The target was a protein from Candidatus Wolfebacteria that contains an RNA polymerase alpha subunit C-terminal domain. Its binding site was a mostly helical surface, rich in hydrophobic side chains and bordered by charged residues and loops.

Target sequence: MNRKFINKKGRKMKNSSEQKRLTVIKFLLGFASSTELIDDRIKNIMERVLVEGETLVRIAKDLDLSAPYVGQLFRVGFSKIRHGLSFLGEKDMASAKENLSEFSTLSIRAQNCLKRSGIKNFDDLKKFSKPDLLGCSNFGKKSLVEIEEFLAKKGLPPLKD

Starting minibinder, 66 residues: EESREAELNRALAELFRAAFEGDEDELREAAEQVAEALRKLGGSGDELAREIIFFFRSFDEEDDDD

Backbone model:
């Protein structure tokens, strides 16, 4: 963990408490991207660090950047969100609604797969089968389980076989 | 209307702080404040409020009755 992301309950956090915090962080990063406070690259870096627990070195290698520069992008994103949330208007809320409201709790890999497949909402998603999604780049069984849990928690029909 | 947007923006900023620096009680309180502010806005805010409530409650099934 590269930041002061520590629950007061101890070093090994309870699953539900840590998941609540990660869920809120996923929401805030998706919201910030949808309102254009941060761009997609900064959003992805922040999610990989904060939600997926990846090191800056790993991210830098994947992006062909230096680790210090990736760290700088992370800090820029954090600052933009911290200071920018107080100035959002109704247009920003409409944009966030359009881009955020249905898939924001999914992992970045699942969200990227859905975006690449042109899936913008549940109406689009329900047209796809499990094999269709498993054929997407960087999409595996963990992401599929994630999507099915998402659907169940929203009271929506499961994916088709 | 304008004060309701300001209320929401402050609640969002507090939620951001609580996610990184707050405890679970602060995080829950901040999420509830954001949801309440969104409900007061109506329209597009109401849908976002439902998403926030869903996020928080969907992972709270074992310990709390929020």
């Amino acid at each position: 963990m590269n930041r002061k992301f520590i629950n007061k309950k101890g070093r090994k956090m309870k699953n539900s408490s840590e998941q609540k915090r990660l869920t809120v962080i996923k929401f805030l990063l998706g919201f910030a991207s949808s309102t254009e406070l941060i761009d997609d690259r900064i959003k992805n870096i922040m999610e990989r660090v904060l939600v997926e627990g990846e090191t800056l070195v790993r991210i830098a290698k994947d992006l062909d950047l230096s680790a210090p520069y990736v760290g700088q992008l992370f800090r820029v994103g954090f600052s933009k969100i911290r200071h920018g949330l107080s100035f959002l208007g109704e247009k920003d809320m409409a944009s966030a609604k359009e881009n955020l409201s249905e898939f924001s709790t999914l992992s970045i890999r699942a969200q990227n797969c859905l975006k690449r497949s042109g899936i913008k909402n549940f109406d689009d998603l329900k047209k796809f089968s499990k094999p269709d999604l498993l054929g997407c780049s960087n999409f595996g069984k963990k992401s599929l389980v994630e999507i099915e849990e998402f659907l169940a928690k929203k009271g929506l029909p499961p994916l088709k076989d | 209307e304008e004060s309701r947007e300001a209320e929401l923006n402050r609640a969002l900023a507090e939620l951001f702080r609580a996610a990184f620096e707050g405890d679970e009680d602060e995080l829950r309180e901040a999420a509830e404040q954001v949801a309440e502010a969104l409900r007061k806005l109506g329209g597009s805010g109401d849908e976002l409020a439902r998403e926030i409530i869903f996020f928080f409650r969907s992972f709270d099934e074992e310990d709390d009755d929020d």

The binder met this site mainly through the first and third of its three helices. Each mutant was made from the best design so far, called the baseline, and compared with it. All structures and outcomes were computed predictions about the interface, not measurements.

## Mutant 1: F16W

Carrying F16W, the binder formed a stronger predicted interaction than the starting design and became the baseline. On helix 1, Phe16 had lain against target Leu28, Phe78, Ile81, Arg82 and Leu85. Tryptophan kept these neighbours and also reached target Leu29 and Met46, suggesting that its larger ring filled spare room in a hydrophobic pocket.

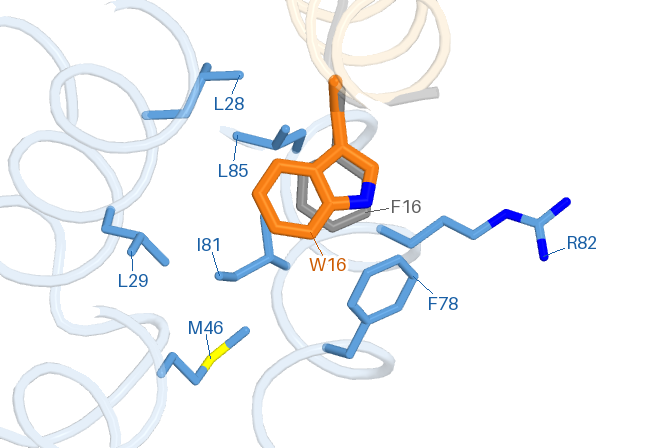
F16W, with the old side chain in gray, the new one in orange, and target residues including Leu29, Met46 and Phe78 in blue. The close-ups each come from a single predicted structure, whose polar contacts are dashed; the text follows the consensus of the predictions, so the two can differ.

## Mutant 2: L12T

The L12T variant showed greatly reduced predicted binding and was dropped. Leu12, a helical turn from binder Trp16, had rested on target Phe31 and Leu85. With threonine, the binder could not be placed reliably. A shorter, more polar side chain probably covered this oily patch poorly.

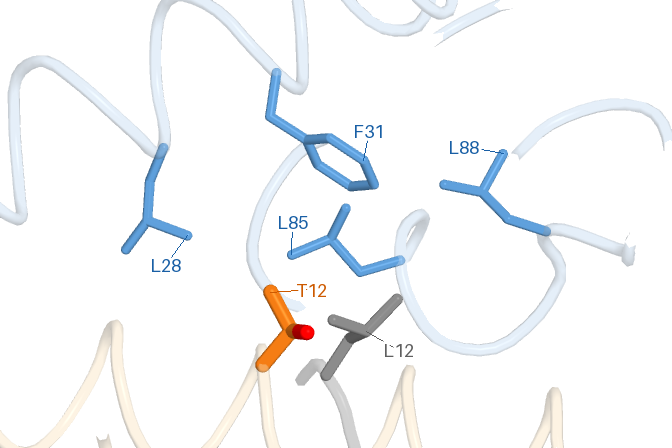
L12T beside target Leu28, Phe31, Leu85 and Leu88.

## Mutant 3: F20D

Here F20D sharply lowered predicted binding, and the baseline stood. Phe20, near the end of helix 1, had contacted target Ile25, Leu50 and Phe78. No dependable model of the mutant complex emerged, but burying a charged aspartate among such nonpolar residues would be expected to cost energy.

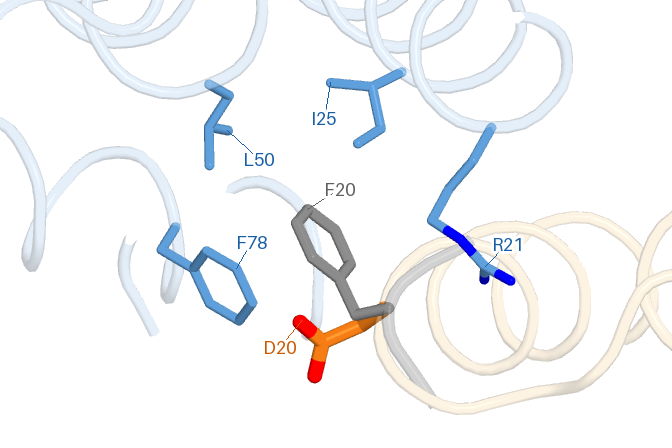
F20D laid onto the baseline's pose, near target Arg21, Ile25, Leu50 and Phe78.

## Mutant 4: L15F and F59L

The computed verdict on L15F with F59L was strongly detrimental, so neither was kept. Leu15 on helix 1 had touched target Val24 and Leu28, while Phe59 on helix 3 had leaned on target Lys20. The mutant's position on the target was uncertain. A ring at position 15 may have crowded the interface, though either substitution could have been responsible.

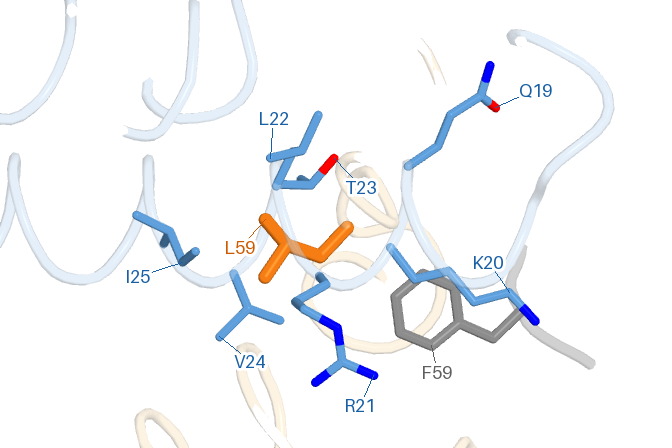
F59L laid onto the baseline's pose, beside the target stretch from Gln19 to Ile25.

## Mutant 5: L12Y and E47L

Carrying L12Y and E47L, the binder was predicted to interact far more weakly than the baseline, which stayed in place. No trustworthy arrangement was found. Tyrosine may have been too bulky for the spot against target Phe31 and Leu85, and leucine could not form the salt bridge that Glu47, on helix 3, had made with target Lys97. The two effects could not be separated.

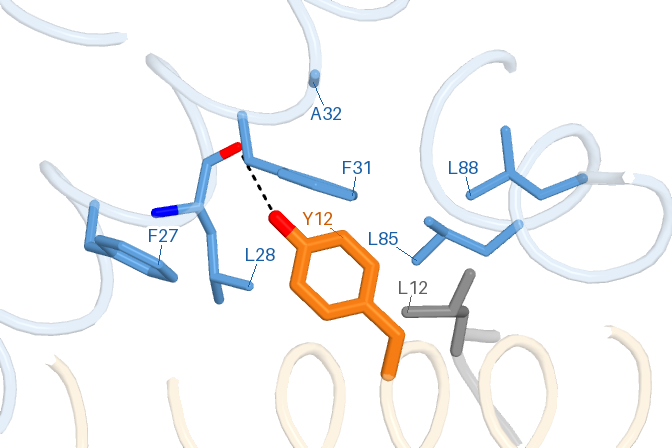
L12Y among target residues including Phe27, Phe31 and Leu85.

## Mutant 6: F55W and F56L

The variant with F55W and F56L showed essentially unchanged predicted binding and was not adopted. On helix 3, Trp55 kept the old contact with target Thr23 but lost Thr105, and Leu56 only grazed target Val24, where phenylalanine had sat firmly. The thinner contacts did not explain why the pair was tolerated.

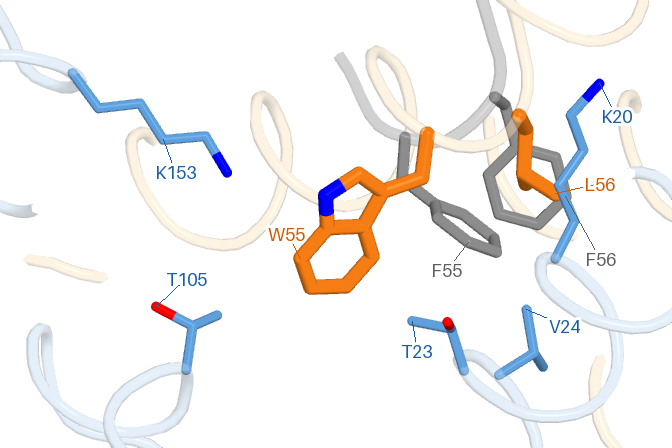
F55W and F56L near target Thr23, Val24 and Thr105, with the old binder laid onto the new pose.

## Mutant 7: N9I

Here N9I lowered predicted binding and was discarded. Asn9 on helix 1 had hydrogen-bonded to the backbone of target Ser86 and Leu88. Isoleucine still touched both and reached target Met93, but its side chain could not make those bonds, a likely cause of the decline. The binder also shifted: its Ala13 met target Leu85 as its Leu12 lost that contact, and its Glu47 parted from target Lys97.

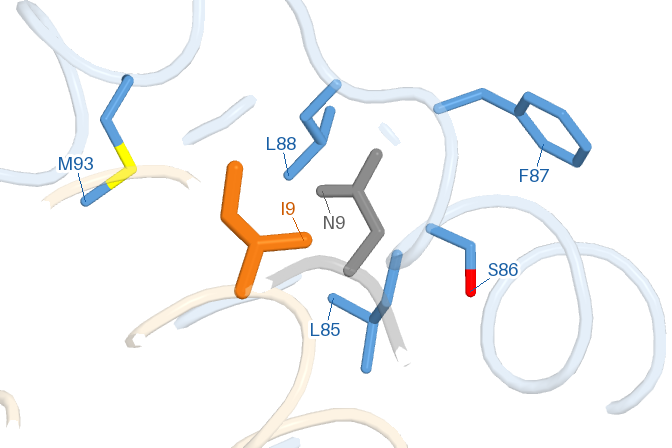
N9I beside target Leu85, Ser86, Phe87, Leu88 and Met93.

## Mutant 8: F59E

F59E was predicted to be detrimental and was left behind. Phe59 had lain against target Lys20, whereas glutamate only brushed target Ser16 and Lys20, forming no salt bridge. The binder moved, separating its Asn9 from target Leu85 and its Glu47 from target Lys97. A ring along the lysine's hydrocarbon stem was apparently worth more than an opposite charge nearby.

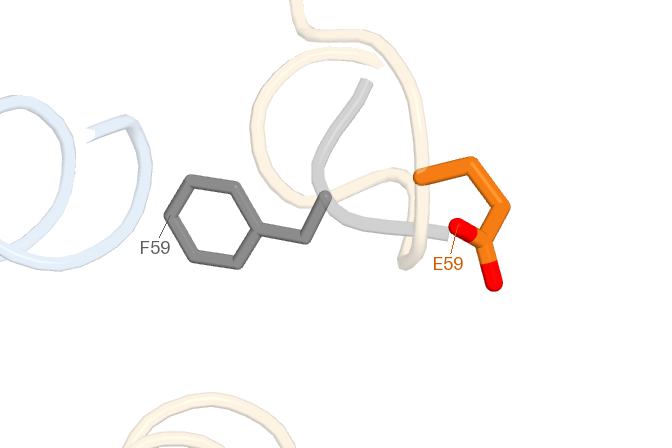
F59E with the old binder laid onto the new pose and no target residue close enough to draw.

## Mutant 9: F20M

Carrying F20M, the binder roughly matched the baseline in predicted binding and did not replace it. Methionine held on to target Ile25 and Phe78 but not Leu50. A shift also cost binder Asn9 its contact with target Leu85 and its bond to Ser86, and loosened binder Glu47 against target Lys97. Unlike aspartate, a long nonpolar chain seemed an adequate stand-in for the ring.

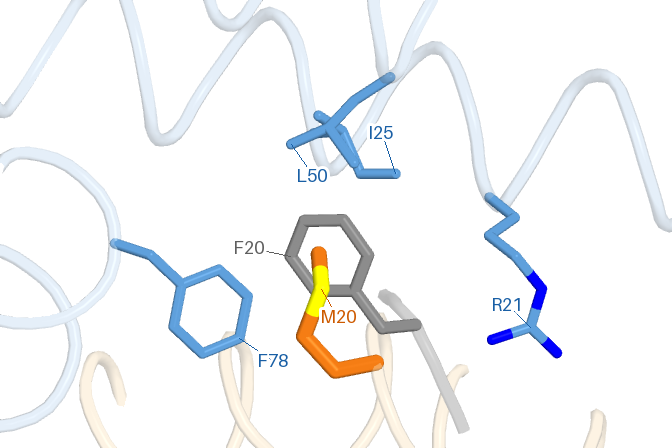
F20M beside target Arg21, Ile25, Leu50 and Phe78.

## Mutant 10: F20V and F59I

The variant with F20V and F59I showed reduced predicted binding and was rejected. Its placement was too uncertain to reveal new contacts. Valine may have lacked the reach of phenylalanine or methionine toward target Ile25 and Phe78, but removing the ring beside target Lys20 could also have contributed.

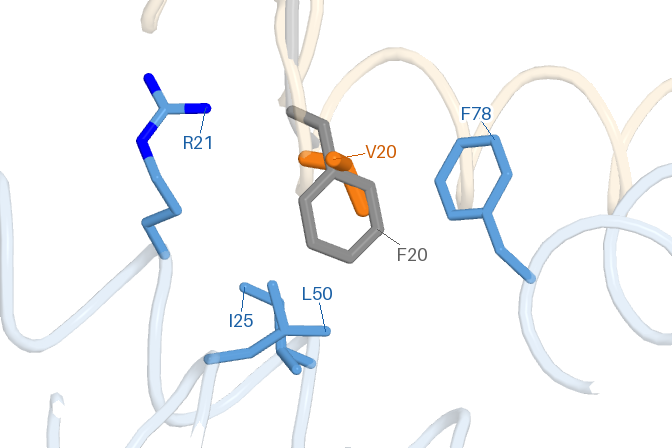
F20V with target Arg21, Ile25, Leu50 and Phe78.

## Mutant 11: L12V and S44N

Here L12V with S44N lowered predicted binding steeply, leaving the baseline as it was. Ser44 on helix 3 had touched target Lys97, and binder Leu12 had covered target Phe31 and Leu85; the mutant gave no reliable complex. S44N could not be ruled out, but the heavy loss with every replacement of Leu12 suggested a need for leucine's size and shape.

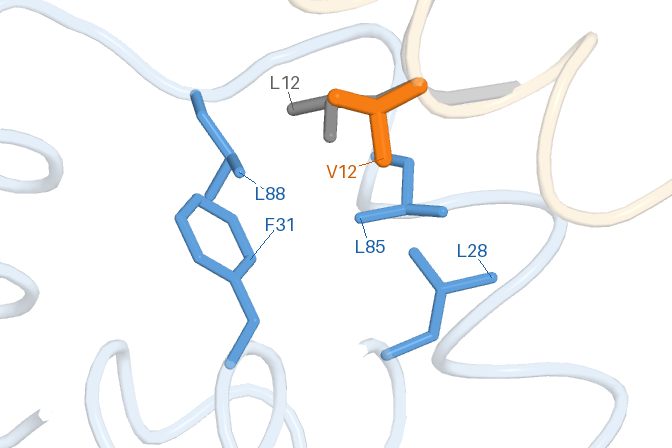
L12V laid onto the baseline's pose, near target Leu28, Phe31, Leu85 and Leu88.

## Mutant 12: N9R

The computed effect of N9R was inconsequential, so asparagine stayed. Arginine preserved the hydrogen bonds to the backbone of target Ser86 and Leu88 while resting against Ser86 and Phe87. As with N9I, the binder shifted and its Glu47 lost target Lys97. The contrast in outcome therefore pointed to hydrogen bonding as the important job of position 9.

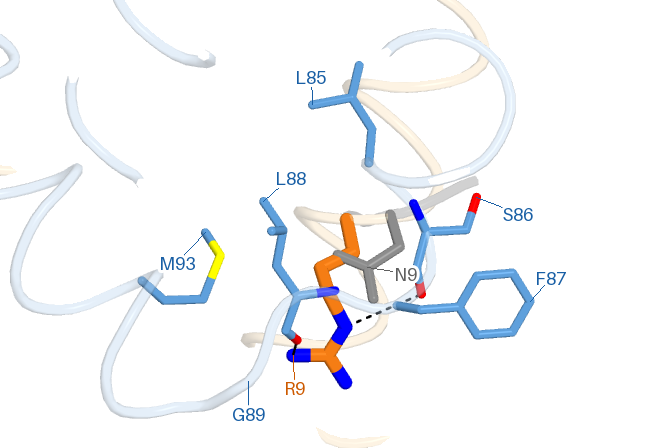
N9R beside target residues including Ser86, Phe87 and Leu88.

## Mutant 13: E5Q and I52M

Carrying E5Q and I52M, the binder formed a stronger predicted interaction than the baseline and took its place. On helix 1, Glu5 had hydrogen-bonded to the backbone of target Glu90 while sitting near its negative charge. Neutral glutamine gave up the bond and lay against target Leu88 and Gly89. On helix 3, Met52 touched target Phe27, as isoleucine had. Binder Leu41 also gained target Met93, while binder Glu47 eased away from target Lys97. Relief of charge repulsion was a plausible benefit, but neither substitution was tested alone.

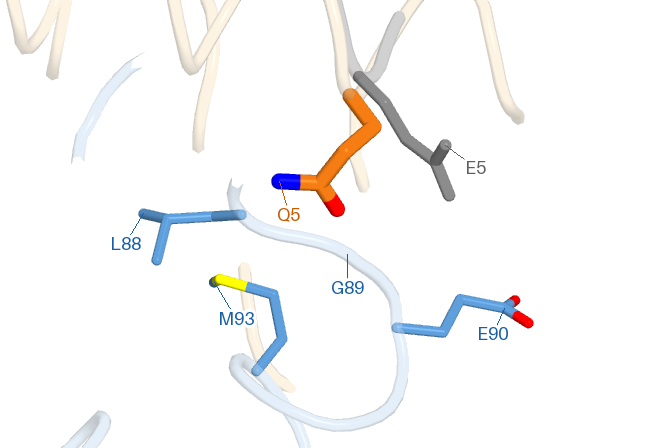
E5Q near target Leu88, Gly89, Glu90 and Met93, with the old binder laid onto the new pose.

## Mutant 14: R17E and E51R

The variant with R17E and E51R showed improved predicted binding, and both substitutions were carried forward. Neither old residue had a lasting target contact in the baseline. Arg51 on helix 3 now hydrogen-bonded to the backbone of target Lys97 and Leu100, while Glu17 on helix 1 just reached target Arg82. Arginine's long hydrogen-bond donor and glutamate's complementary charge may each have helped.

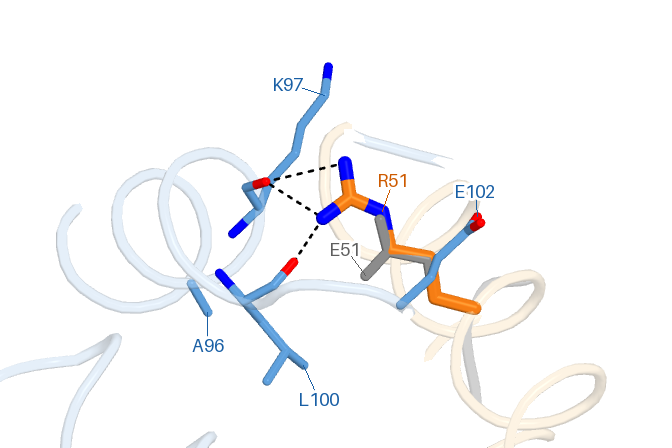
E51R near target Ala96, Lys97, Leu100 and Glu102, with the old binder laid onto the new pose.

## Mutant 15: Q5M and L41N

Here Q5M with L41N greatly lowered predicted binding, and both were dropped. Met5 touched target Gly89 and Glu90 but lost Leu88, and Asn41 on helix 2 gave up leucine's contact with target Met93. As the binder shifted, its Ser44 left target Lys97 and its Glu24 gained a hydrogen bond to target Ser17. Uncovering the target's nonpolar Leu88 and Met93 may have driven the loss.

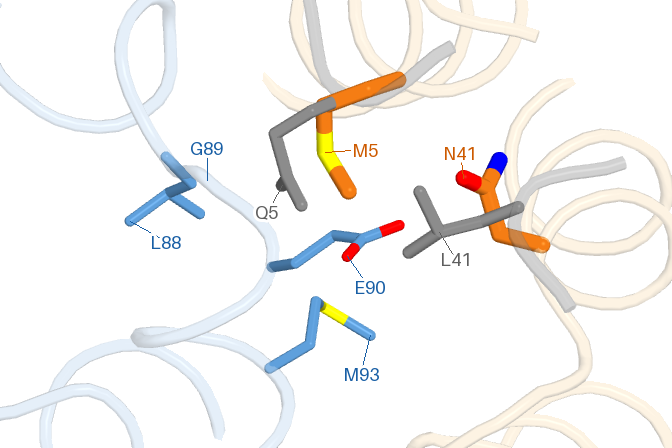
Q5M and L41N near target Leu88, Gly89, Glu90 and Met93, with the old binder laid onto the new pose.

## Mutant 16: N9A and A19V

N9A with A19V was predicted to be highly detrimental, so the baseline held. Ala9 still touched target Ser86 but lost the backbone hydrogen bonds. Further along helix 1, Val19 kept its own backbone bond to target Arg21 and added contacts with Arg21, Val24 and Ile25. The binder moved, its Asp60 forming a salt bridge with target Lys20 while its Gln5, Leu41 and Phe55 lost target Leu88, Met93 and Phe27, respectively. The missing bonds echoed N9I, though valine's bulk may also have displaced the helix.

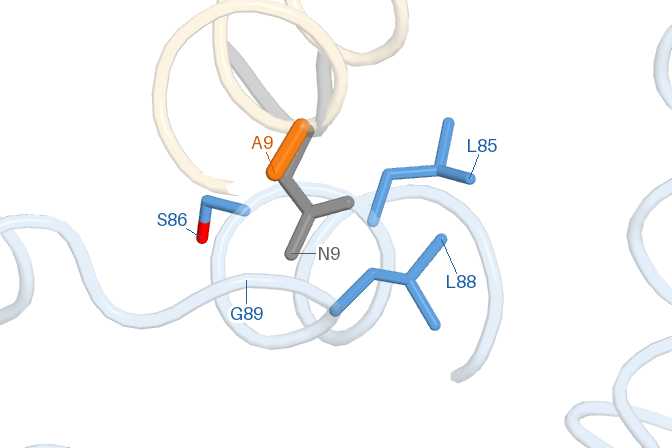
N9A near target Leu85, Ser86, Leu88 and Gly89, with the old binder laid onto the new pose.

## Mutant 17: L8V

Carrying L8V, the binder formed a stronger predicted interaction than the baseline, and the substitution was kept. Leu8 on helix 1 had pressed against target Met93. Valine only skimmed it, and Leu48 on the binder's helix 3 gained the contact. The smaller side chain may have let the methionine settle better between the two helices.

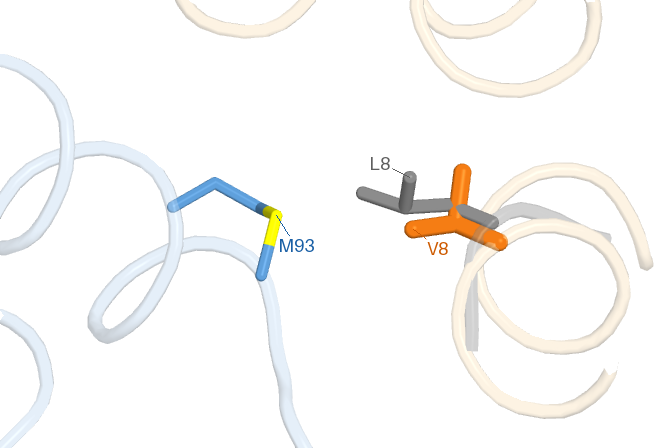
L8V beside target Met93.

## The resulting design

Mutant 17 was the best design overall, with far better predicted binding than the start and a confidently modelled interface. It combined E5Q, L8V, F16W, R17E, E51R and I52M.

Final sequence: EESRQAEVNRALAELWEAAFEGDEDELREAAEQVAEALRKLGGSGDELARRMIFFFRSFDEEDDDD

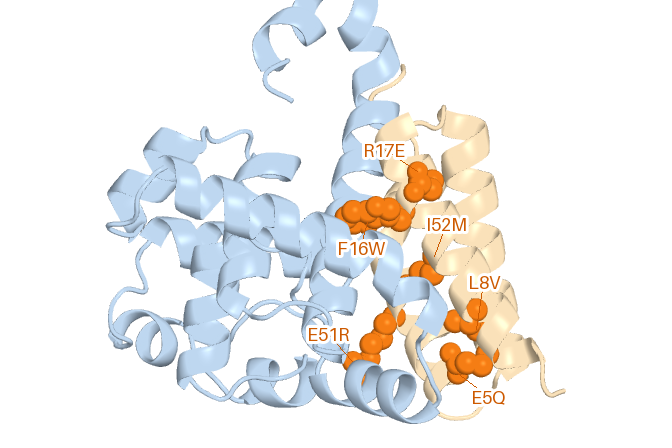
The final complex, with the target in pale blue, the binder in pale orange and the side chains that differ from the start as orange spheres.

## What the predictions favored

The predictions favored a hydrophobic face on binder helix 1: leucine at 12 against target Phe31 and Leu85, tryptophan at 16 in the pocket around target Leu28 and Phe78, and a large nonpolar residue, phenylalanine or methionine, at 20. Binder Leu15 completed this face, though it was never varied alone. On helix 3, Met52, Phe55 and Phe56 covered target Phe27, with some tolerance at 55 and 56, and phenylalanine at 59 suited target Lys20.

Around that core, the models favored side chains that donated hydrogen bonds to the target's backbone: asparagine or arginine at binder position 9, and probably arginine at 51. Valine was preferred to leucine at 8. Neutral Gln5 near target Glu90 also appeared suitable, as did Glu17, which ended in a salt bridge with target Arg82, although these, like Arg51 and Met52, arrived only in pairs.

The changes to avoid in the binder were replacing Leu12, putting an acidic or short residue at 20, removing the hydrogen-bond donor at 9 and giving up the ring at 59. Paired substitutions also cautioned against extra bulk at 15 or 19, and against methionine at 5 combined with asparagine at 41.